Reviewing a minibinder against a helix-turn-helix domain

The target is a helix-turn-helix domain-containing protein from Campylobacterales, possibly one domain of a longer chain. Domains of this family commonly bind DNA.

Target sequence: METFSKRWLSPNELEAEYGFSKSAQAKMRMSVSKCKIPFCKINSKYIRYDRAEIDQWIEKHKIVGSEL

The binder is a 78-residue helical minibinder.

Starting design: MSDKELLKEAFRIIKEKAENGNPAAQKIYRDVKEIYDLIMAGNKEMASMLASSLFDDVEESGDKDLKKALEIILKYAN

This is the structural model for those sequences.
């Protein structure tokens, strides 16, 4: 039973918890993406995601009410 | 060695390690094949973005040849 949420997620952890494949993450990190996922890049190698920013980013894409 | 020859060698190393049972190489191999296809299709930015997702796996493996191979791929795709 989990009682904590880890703040800084690796690409493996984002895939396991949020369901975005490595390929989908890469597409969303591209400079031309209209739905650019927030991420950090350390030493041009390591990708880290802030859980709170990911949750907010998902909420920005919520579709409500009048879309029908 | 030319940049293309270095790239070919890097992919060959990862493929051979996966075929020989290296756990980290086996785990990333599907993504490495996608990176190869992206580079051959001219989509180096996407190849770079996908390769960046894999560094934790090669670092945790402790395999210096696997790490160097992925670094060569990332440098080529940047």
């Amino acid at each position: 039973m989990e009682t904590f949420s880890k703040r800084w997620l690796s690409p493996n952890e984002l895939e396991a918890e949020y369901g975005f494949s490595k390929s989908a993450q890469a597409k969303m990190r591209m400079s031309v993406s209209k739905c650019k996922i927030p991420f950090c890049k350390i030493n041009s190698k390591y990708i880290r995601y802030d859980r709170a920013e990911i949750d907010q980013w998902i909420e920005k894409h919520k579709i409500v009410g009048s879309e029908l | 060695m030319s940049d293309k020859e270095l790239l070919k060698e890097a992919f060959r190393i990862i493929k051979e390690k996966a075929e020989n049972g290296n756990p980290a190489a086996q785990k990333i191999y599907r993504d490495v094949k996608e990176i190869y296809d992206l580079i051959m299709a001219g989509n180096k930015e996407m190849a770079s973005m996908l390769a960046s997702s894999l560094f934790d796996d090669v670092e945790e493996s402790g395999d210096k040849d696997l790490k160097k191979a992925l670094e060569i791929i990332l440098k080529y795709a940047n």

Every structure and every outcome below is computed; none of it has been measured in an assay.

In the starting model, helix 3 of the binder does most of the work. Glu45 hydrogen-bonds to target Ser31, while Met46 and Met49 lie against the target helix that includes Ala26 and Arg29. Met49 also makes a backbone hydrogen bond to Arg29. Further along, Ser53 contacts target Pro11, Lys22 and Arg29, Phe55 covers Lys45 and Tyr46, Asp56 forms a salt bridge with Arg48, and Asp57 hydrogen-bonds to Asn12. Helix 2 adds Asp31 near Lys22 and Glu34 bonded to Ser23. Helix 4 adds Glu71, paired with Lys45. Much of the target surface here is basic, and much of the binder facing it is acidic.

1. The first variant carries p.Glu45Leu, on helix 3. Its computed binding goes down, and the starting design remains the current lead. Glu45 touches target Met30 and hydrogen-bonds to Ser31, both to its backbone and to the residue more generally. Leu45 keeps the Met30 contact but loses the bonds to Ser31, and the neighbouring Met49 no longer rests against Arg29. A likely reason is that a polar side chain suits the spot beside Ser31 better than a purely hydrocarbon one.

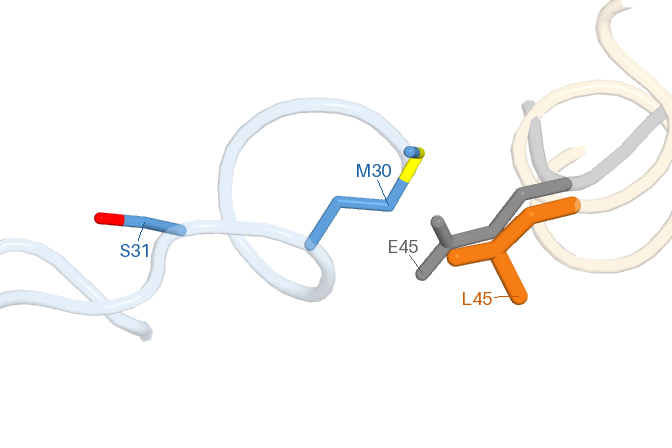
Close-up of p.Glu45Leu near target Met30 and Ser31, with the old side chain gray, the new one orange and the target's residues blue. These views use one predicted model apiece and draw its polar contacts as dashes; the text counts only contacts that most of the models share.

2. Next comes p.Lys27Arg, on helix 2 of the binder (the target has a Lys27 of its own). Predicted affinity is essentially unchanged, so the current lead stays. The binder's Lys27 only grazes target Asn12, and Arg27 makes no lasting contact at all. Swapping one positive charge for another at so marginal a position probably has little to act on.

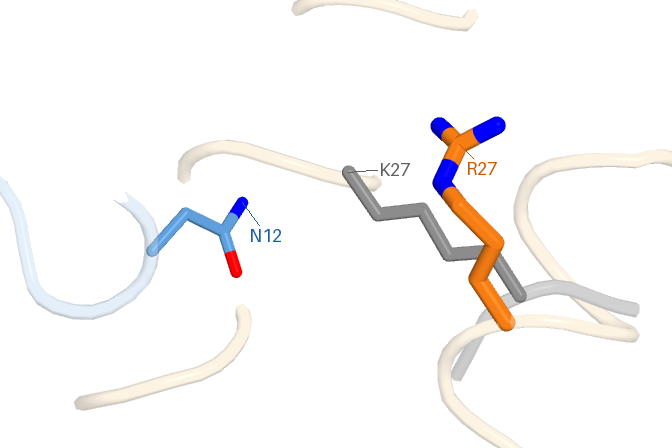
Close-up of p.Lys27Arg, with target Asn12 drawn.

3. Two neighbours on helix 3 change together: p.Asp56Tyr and p.Asp57Tyr. This variant scores far below the current lead, which is kept. Asp56 pairs with target Arg48 and Asp57 hydrogen-bonds to Asn12. With both tyrosines in place, the model no longer settles on a trustworthy placement, so their new contacts can't be read. Two bulky aromatic rings may simply not fit where two small acids did, though the pair doesn't show which substitution matters more.

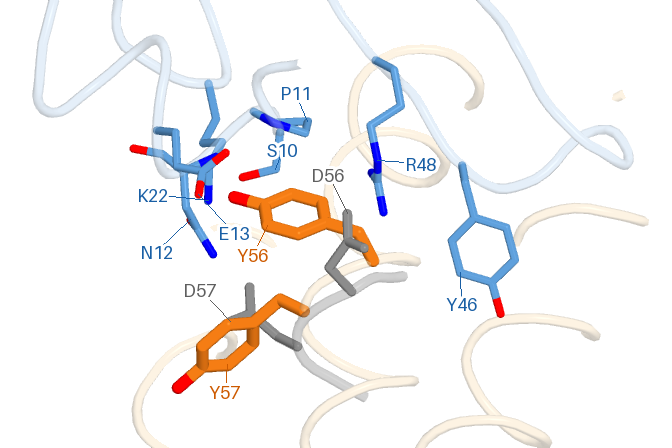
Close-up of p.Asp56Tyr and p.Asp57Tyr, laid onto the earlier design's pose, with target Asn12, Lys22, Tyr46 and Arg48 among the residues drawn.

4. Here p.Ser53Gly removes a side chain from the middle of helix 3. Computed binding goes up, and this variant becomes the current lead. Ser53 sits against target Pro11 and Lys22 and hydrogen-bonds to Arg29. Gly53 gives up that bond and only skims Pro11, Lys22, Arg29 and Ile47. The contact list alone would suggest a loss, so the gain may come from extra room where the two proteins meet closely.

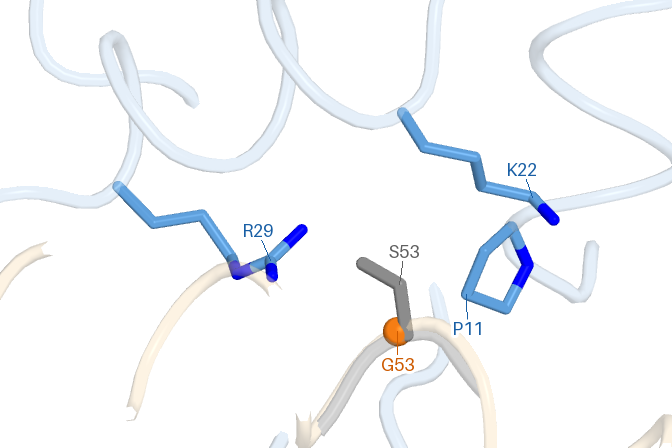
Close-up of p.Ser53Gly, with target Pro11, Lys22 and Arg29 drawn.

5. This variant combines p.Met49Leu on helix 3 with p.Leu74Gln on helix 4. It scores level with the current lead, which stays in place. Leu49 keeps the backbone hydrogen bond to target Arg29 and still touches Ala26 and Met30, but its side chain no longer lies along Arg29. Gln74 gains a hydrogen bond to the backbone of Ser44, which Leu74 only brushed. The small loss and small gain may offset each other, but the pair can't show that.

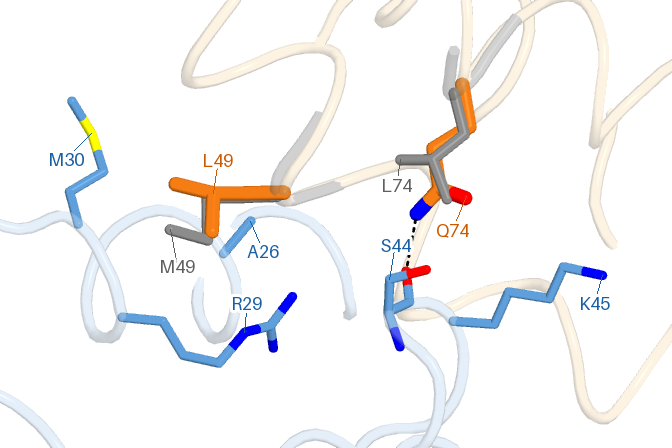
Close-up of p.Met49Leu and p.Leu74Gln, with target Ala26, Arg29, Met30, Ser44 and Lys45 drawn.

6. In the loop before helix 3, p.Asn43Thr is tried. Predicted affinity is about the same, and the current lead is retained. Asn43 makes only slight contact with target Met30, and the shorter Thr43 makes none that persists. The position seems too peripheral for this exchange to matter.

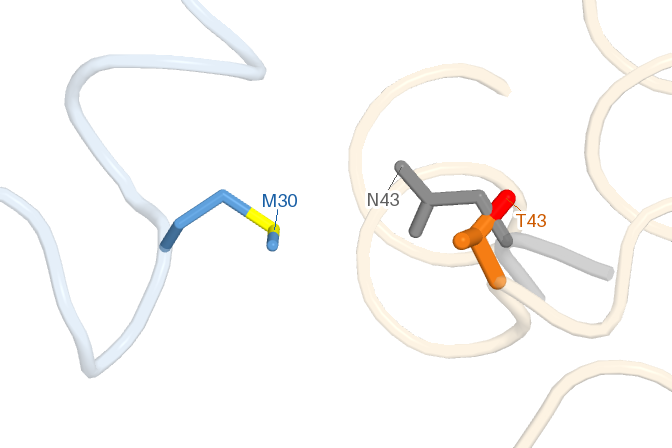
Close-up of p.Asn43Thr, with target Met30 drawn.

7. The substitution p.Asp56Glu keeps the acid on helix 3 and lengthens it. Computed binding nevertheless goes down sharply, and the current lead is unchanged. Glu56 still forms the salt bridge with target Arg48. Elsewhere Glu59 gains contact with Tyr46, while Glu71 no longer rests against Lys45. These modest shifts don't explain so large a drop; the added length may be poorly tolerated here.

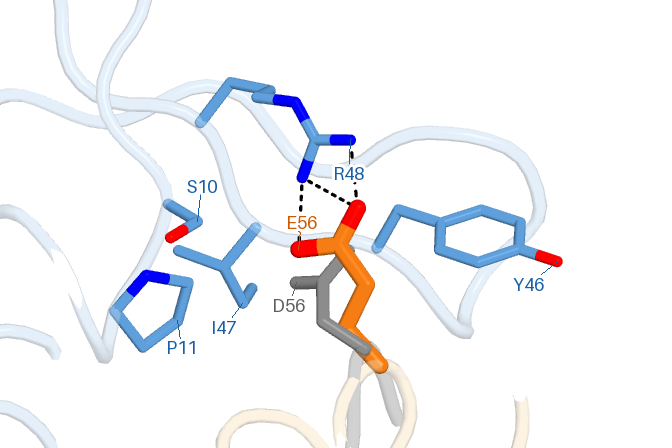
Close-up of p.Asp56Glu, with target Ser10, Pro11, Tyr46, Ile47 and Arg48 drawn.

8. Two helix 3 substitutions are paired: p.Glu45Leu and p.Asp56Val. The variant scores far below the current lead, which is carried on. Leu45 again keeps target Met30 and loses Ser31. Val56 touches Tyr46 but has no charge with which to pair with Arg48, a plausible part of the problem. The whole binder also shifts, costing Met46 its contact with Met30, and Met49 and Leu50 theirs with Ala26. The shares of the two substitutions remain unseparated.

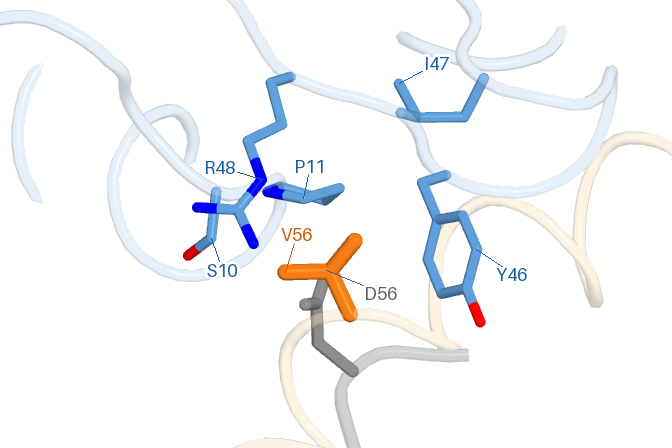
Close-up of p.Asp56Val from the paired variant, with target Ser10, Pro11, Tyr46, Ile47 and Arg48 drawn.

9. Position 45 is revisited with p.Glu45Lys, which reverses its charge. Predicted affinity is neither clearly higher nor lower, so the current lead stays. Lys45 of the binder still lies against target Met30 but no longer hydrogen-bonds to Ser31. That bond therefore looks helpful at most, not essential; a long polar chain of either charge may be acceptable here.

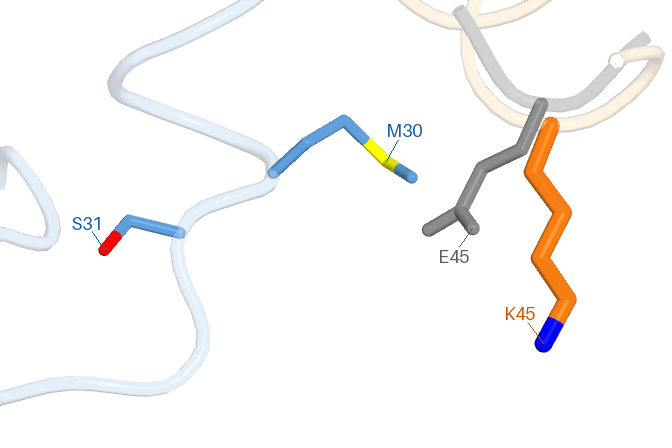
Close-up of p.Glu45Lys, with target Met30 and Ser31 drawn.

10. Another pair on helix 3 follows: p.Met49Glu and p.Asp57Asn. Computed binding goes up, and the variant becomes the current lead. Glu49 keeps the backbone hydrogen bond to target Arg29 and adds salt bridges to Arg29 and Lys41, while giving up Met30. Asn57 keeps the hydrogen bond to Asn12 but loses the salt bridge that Asp57 makes with Lys22. Placing an acid between two basic residues is a reasonable explanation, although this variant alone can't assign the gain to either substitution.

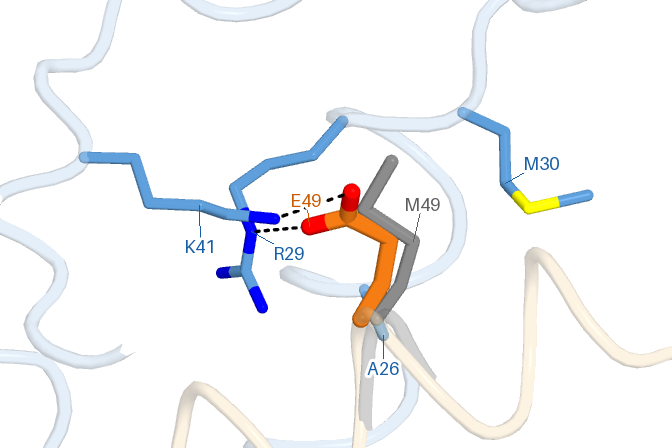
Close-up of p.Met49Glu, with target Ala26, Arg29, Met30 and Lys41 drawn.

11. The glycine at position 53 is turned back with p.Gly53Ser. This variant scores far below the current lead, which is kept. Ser53 recovers its contacts with target Pro11 and Lys22 and its hydrogen bond to Arg29, and Glu59 gains contact with Tyr46. More contacts accompany much weaker predicted binding, consistent with a tight spot that favours having no side chain.

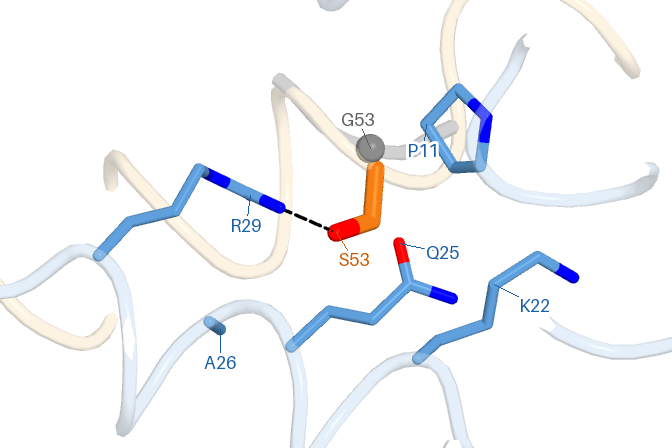
Close-up of p.Gly53Ser, with target Pro11, Lys22, Gln25, Ala26 and Arg29 drawn.

12. With p.Glu49Met, position 49 is reversed while Asn57 is left alone. Predicted affinity is lower, and the current lead holds. Met49 regains target Met30 and keeps the backbone hydrogen bond to Arg29, but the salt bridges to Arg29 and Lys41 disappear, along with Met46's contact with Ser23. This isolates position 49: in the present design glutamate is favoured over methionine, probably for its charge.

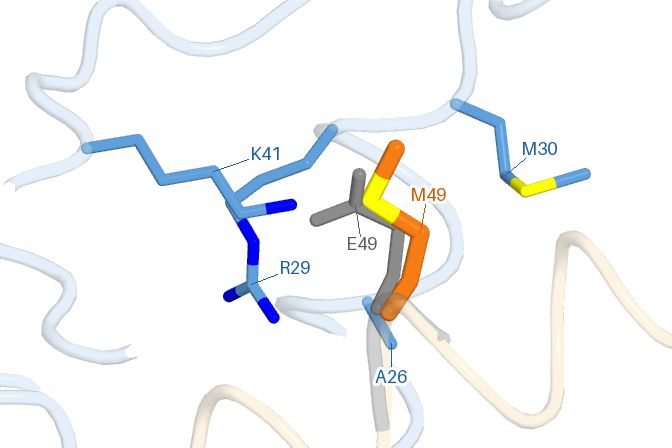
Close-up of p.Glu49Met, with target Ala26, Arg29, Met30 and Lys41 drawn.

13. Helix 2 and helix 3 change together through p.Glu34Gln and p.Met46Thr. Computed binding goes down, leaving the current lead in place. Gln34 preserves the hydrogen bond to target Ser23. Thr46 retains only Met30, where Met46 also covers Ser23, Ala26 and Lys27; nearby, Glu45 loses its bonds to Ser31 and Glu49 its packing against Arg29. The smaller threonine probably covers too little surface, but the two substitutions aren't tested apart.

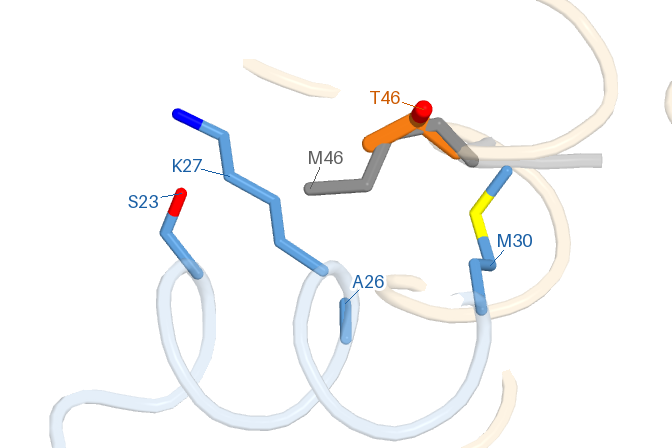
Close-up of p.Met46Thr, with target Ser23, Ala26, Lys27 and Met30 drawn.

14. Position 53 now receives a long acid, p.Gly53Glu. The variant scores far below the current lead, which remains. Glu53 ends up against target Lys27 and Met30 because the binder adopts a different pose. Basic residues nearby might seem to invite an acid, yet the side chain is probably too large for this place.

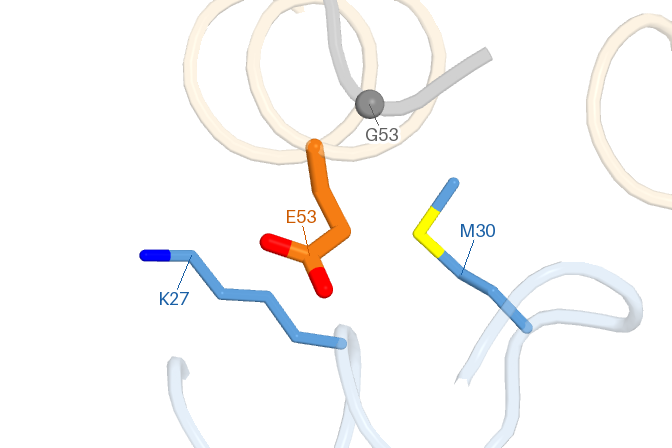
Close-up of p.Gly53Glu, with the old binder laid onto the new pose and target Lys27 and Met30 drawn.

15. Adjacent residues on helix 3 are exchanged through p.Leu54Ile and p.Phe55Trp. Predicted affinity is higher, and this variant becomes the current lead. Ile54 makes only a glancing contact with target Lys22, where Leu54 has no lasting one. Trp55 covers the same Lys45 and Tyr46 as Phe55. Glu59 gains contact with Tyr46, while Glu71 and Leu74 ease away from Lys45. The larger aromatic surface of tryptophan may help, but the two substitutions are never separated.

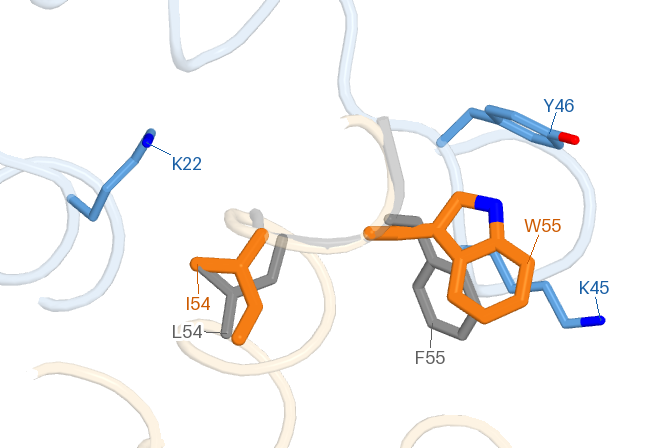
Close-up of p.Phe55Trp and p.Leu54Ile, with target Lys22, Lys45 and Tyr46 drawn.

16. On helix 4, p.Leu74Ile swaps one hydrophobic side chain for another of equal size. Computed binding barely moves, and the current lead stands. Both residues only skim target Ser44 and Lys45, though Glu71 regains its contact with Lys45. So light a touch probably leaves little for a change of shape to improve.

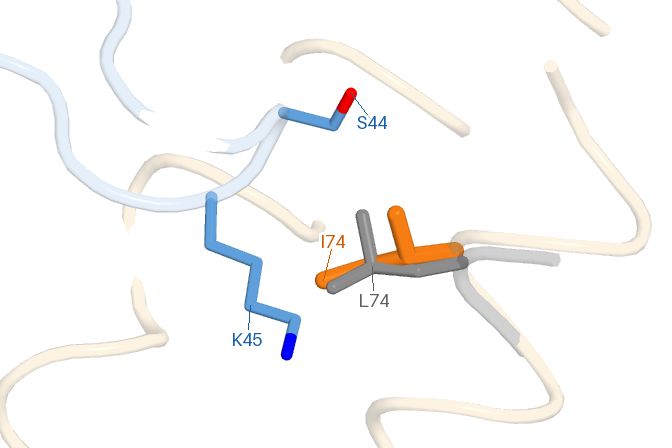
Close-up of p.Leu74Ile, with target Ser44 and Lys45 drawn.

The overall best is the variant from paragraph 15. It carries p.Met49Glu, p.Ser53Gly, p.Leu54Ile, p.Phe55Trp and p.Asp57Asn, and its predicted affinity is far higher than that of the starting design.

Final design: MSDKELLKEAFRIIKEKAENGNPAAQKIYRDVKEIYDLIMAGNKEMASELASGIWDNVEESGDKDLKKALEIILKYAN

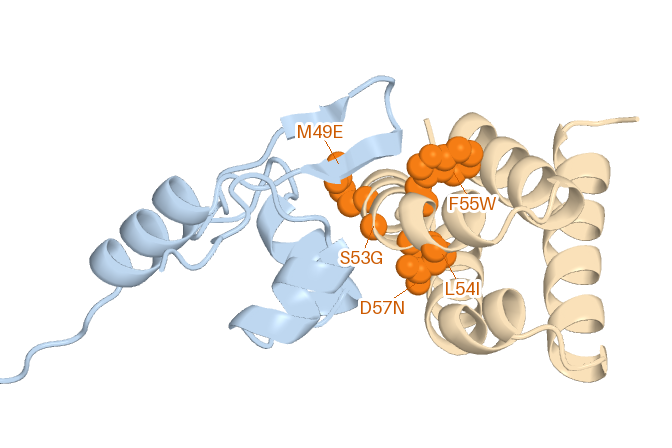
The whole final complex, with the target pale blue, the binder pale orange and the side chains that differ from the start shown as orange spheres.

What this target wants from a binder, as far as the predictions go, is a helix that matches its basic surface without crowding it. They favor glutamate at position 49, facing target Arg29 and Lys41, and glycine at 53, where both serine and glutamate score far lower. They also favor aspartate at 56, opposite Arg48: glutamate alone is much worse, and tyrosine and valine fare badly in paired variants. Retaining the charge is therefore not enough there.

Other preferences are less certain. A broad aromatic at 55, over Lys45 and Tyr46, and a long hydrophobic residue at 46 both look sensible, but each rests on a paired variant. Asparagine at 57 keeps the bond to Asn12, though its own effect is unknown. At 45, glutamate and lysine score alike while leucine is worse, so a polar chain looks safer. Asp31, Ser52, Glu59 and Glu71 also make predicted contacts but are never varied.

The predictions advise against filling position 53, lengthening the acid at 56, or judging a substitution by its number of contacts. Conservative changes at 27, 43 and 74, on the fringe of the interface, offer little.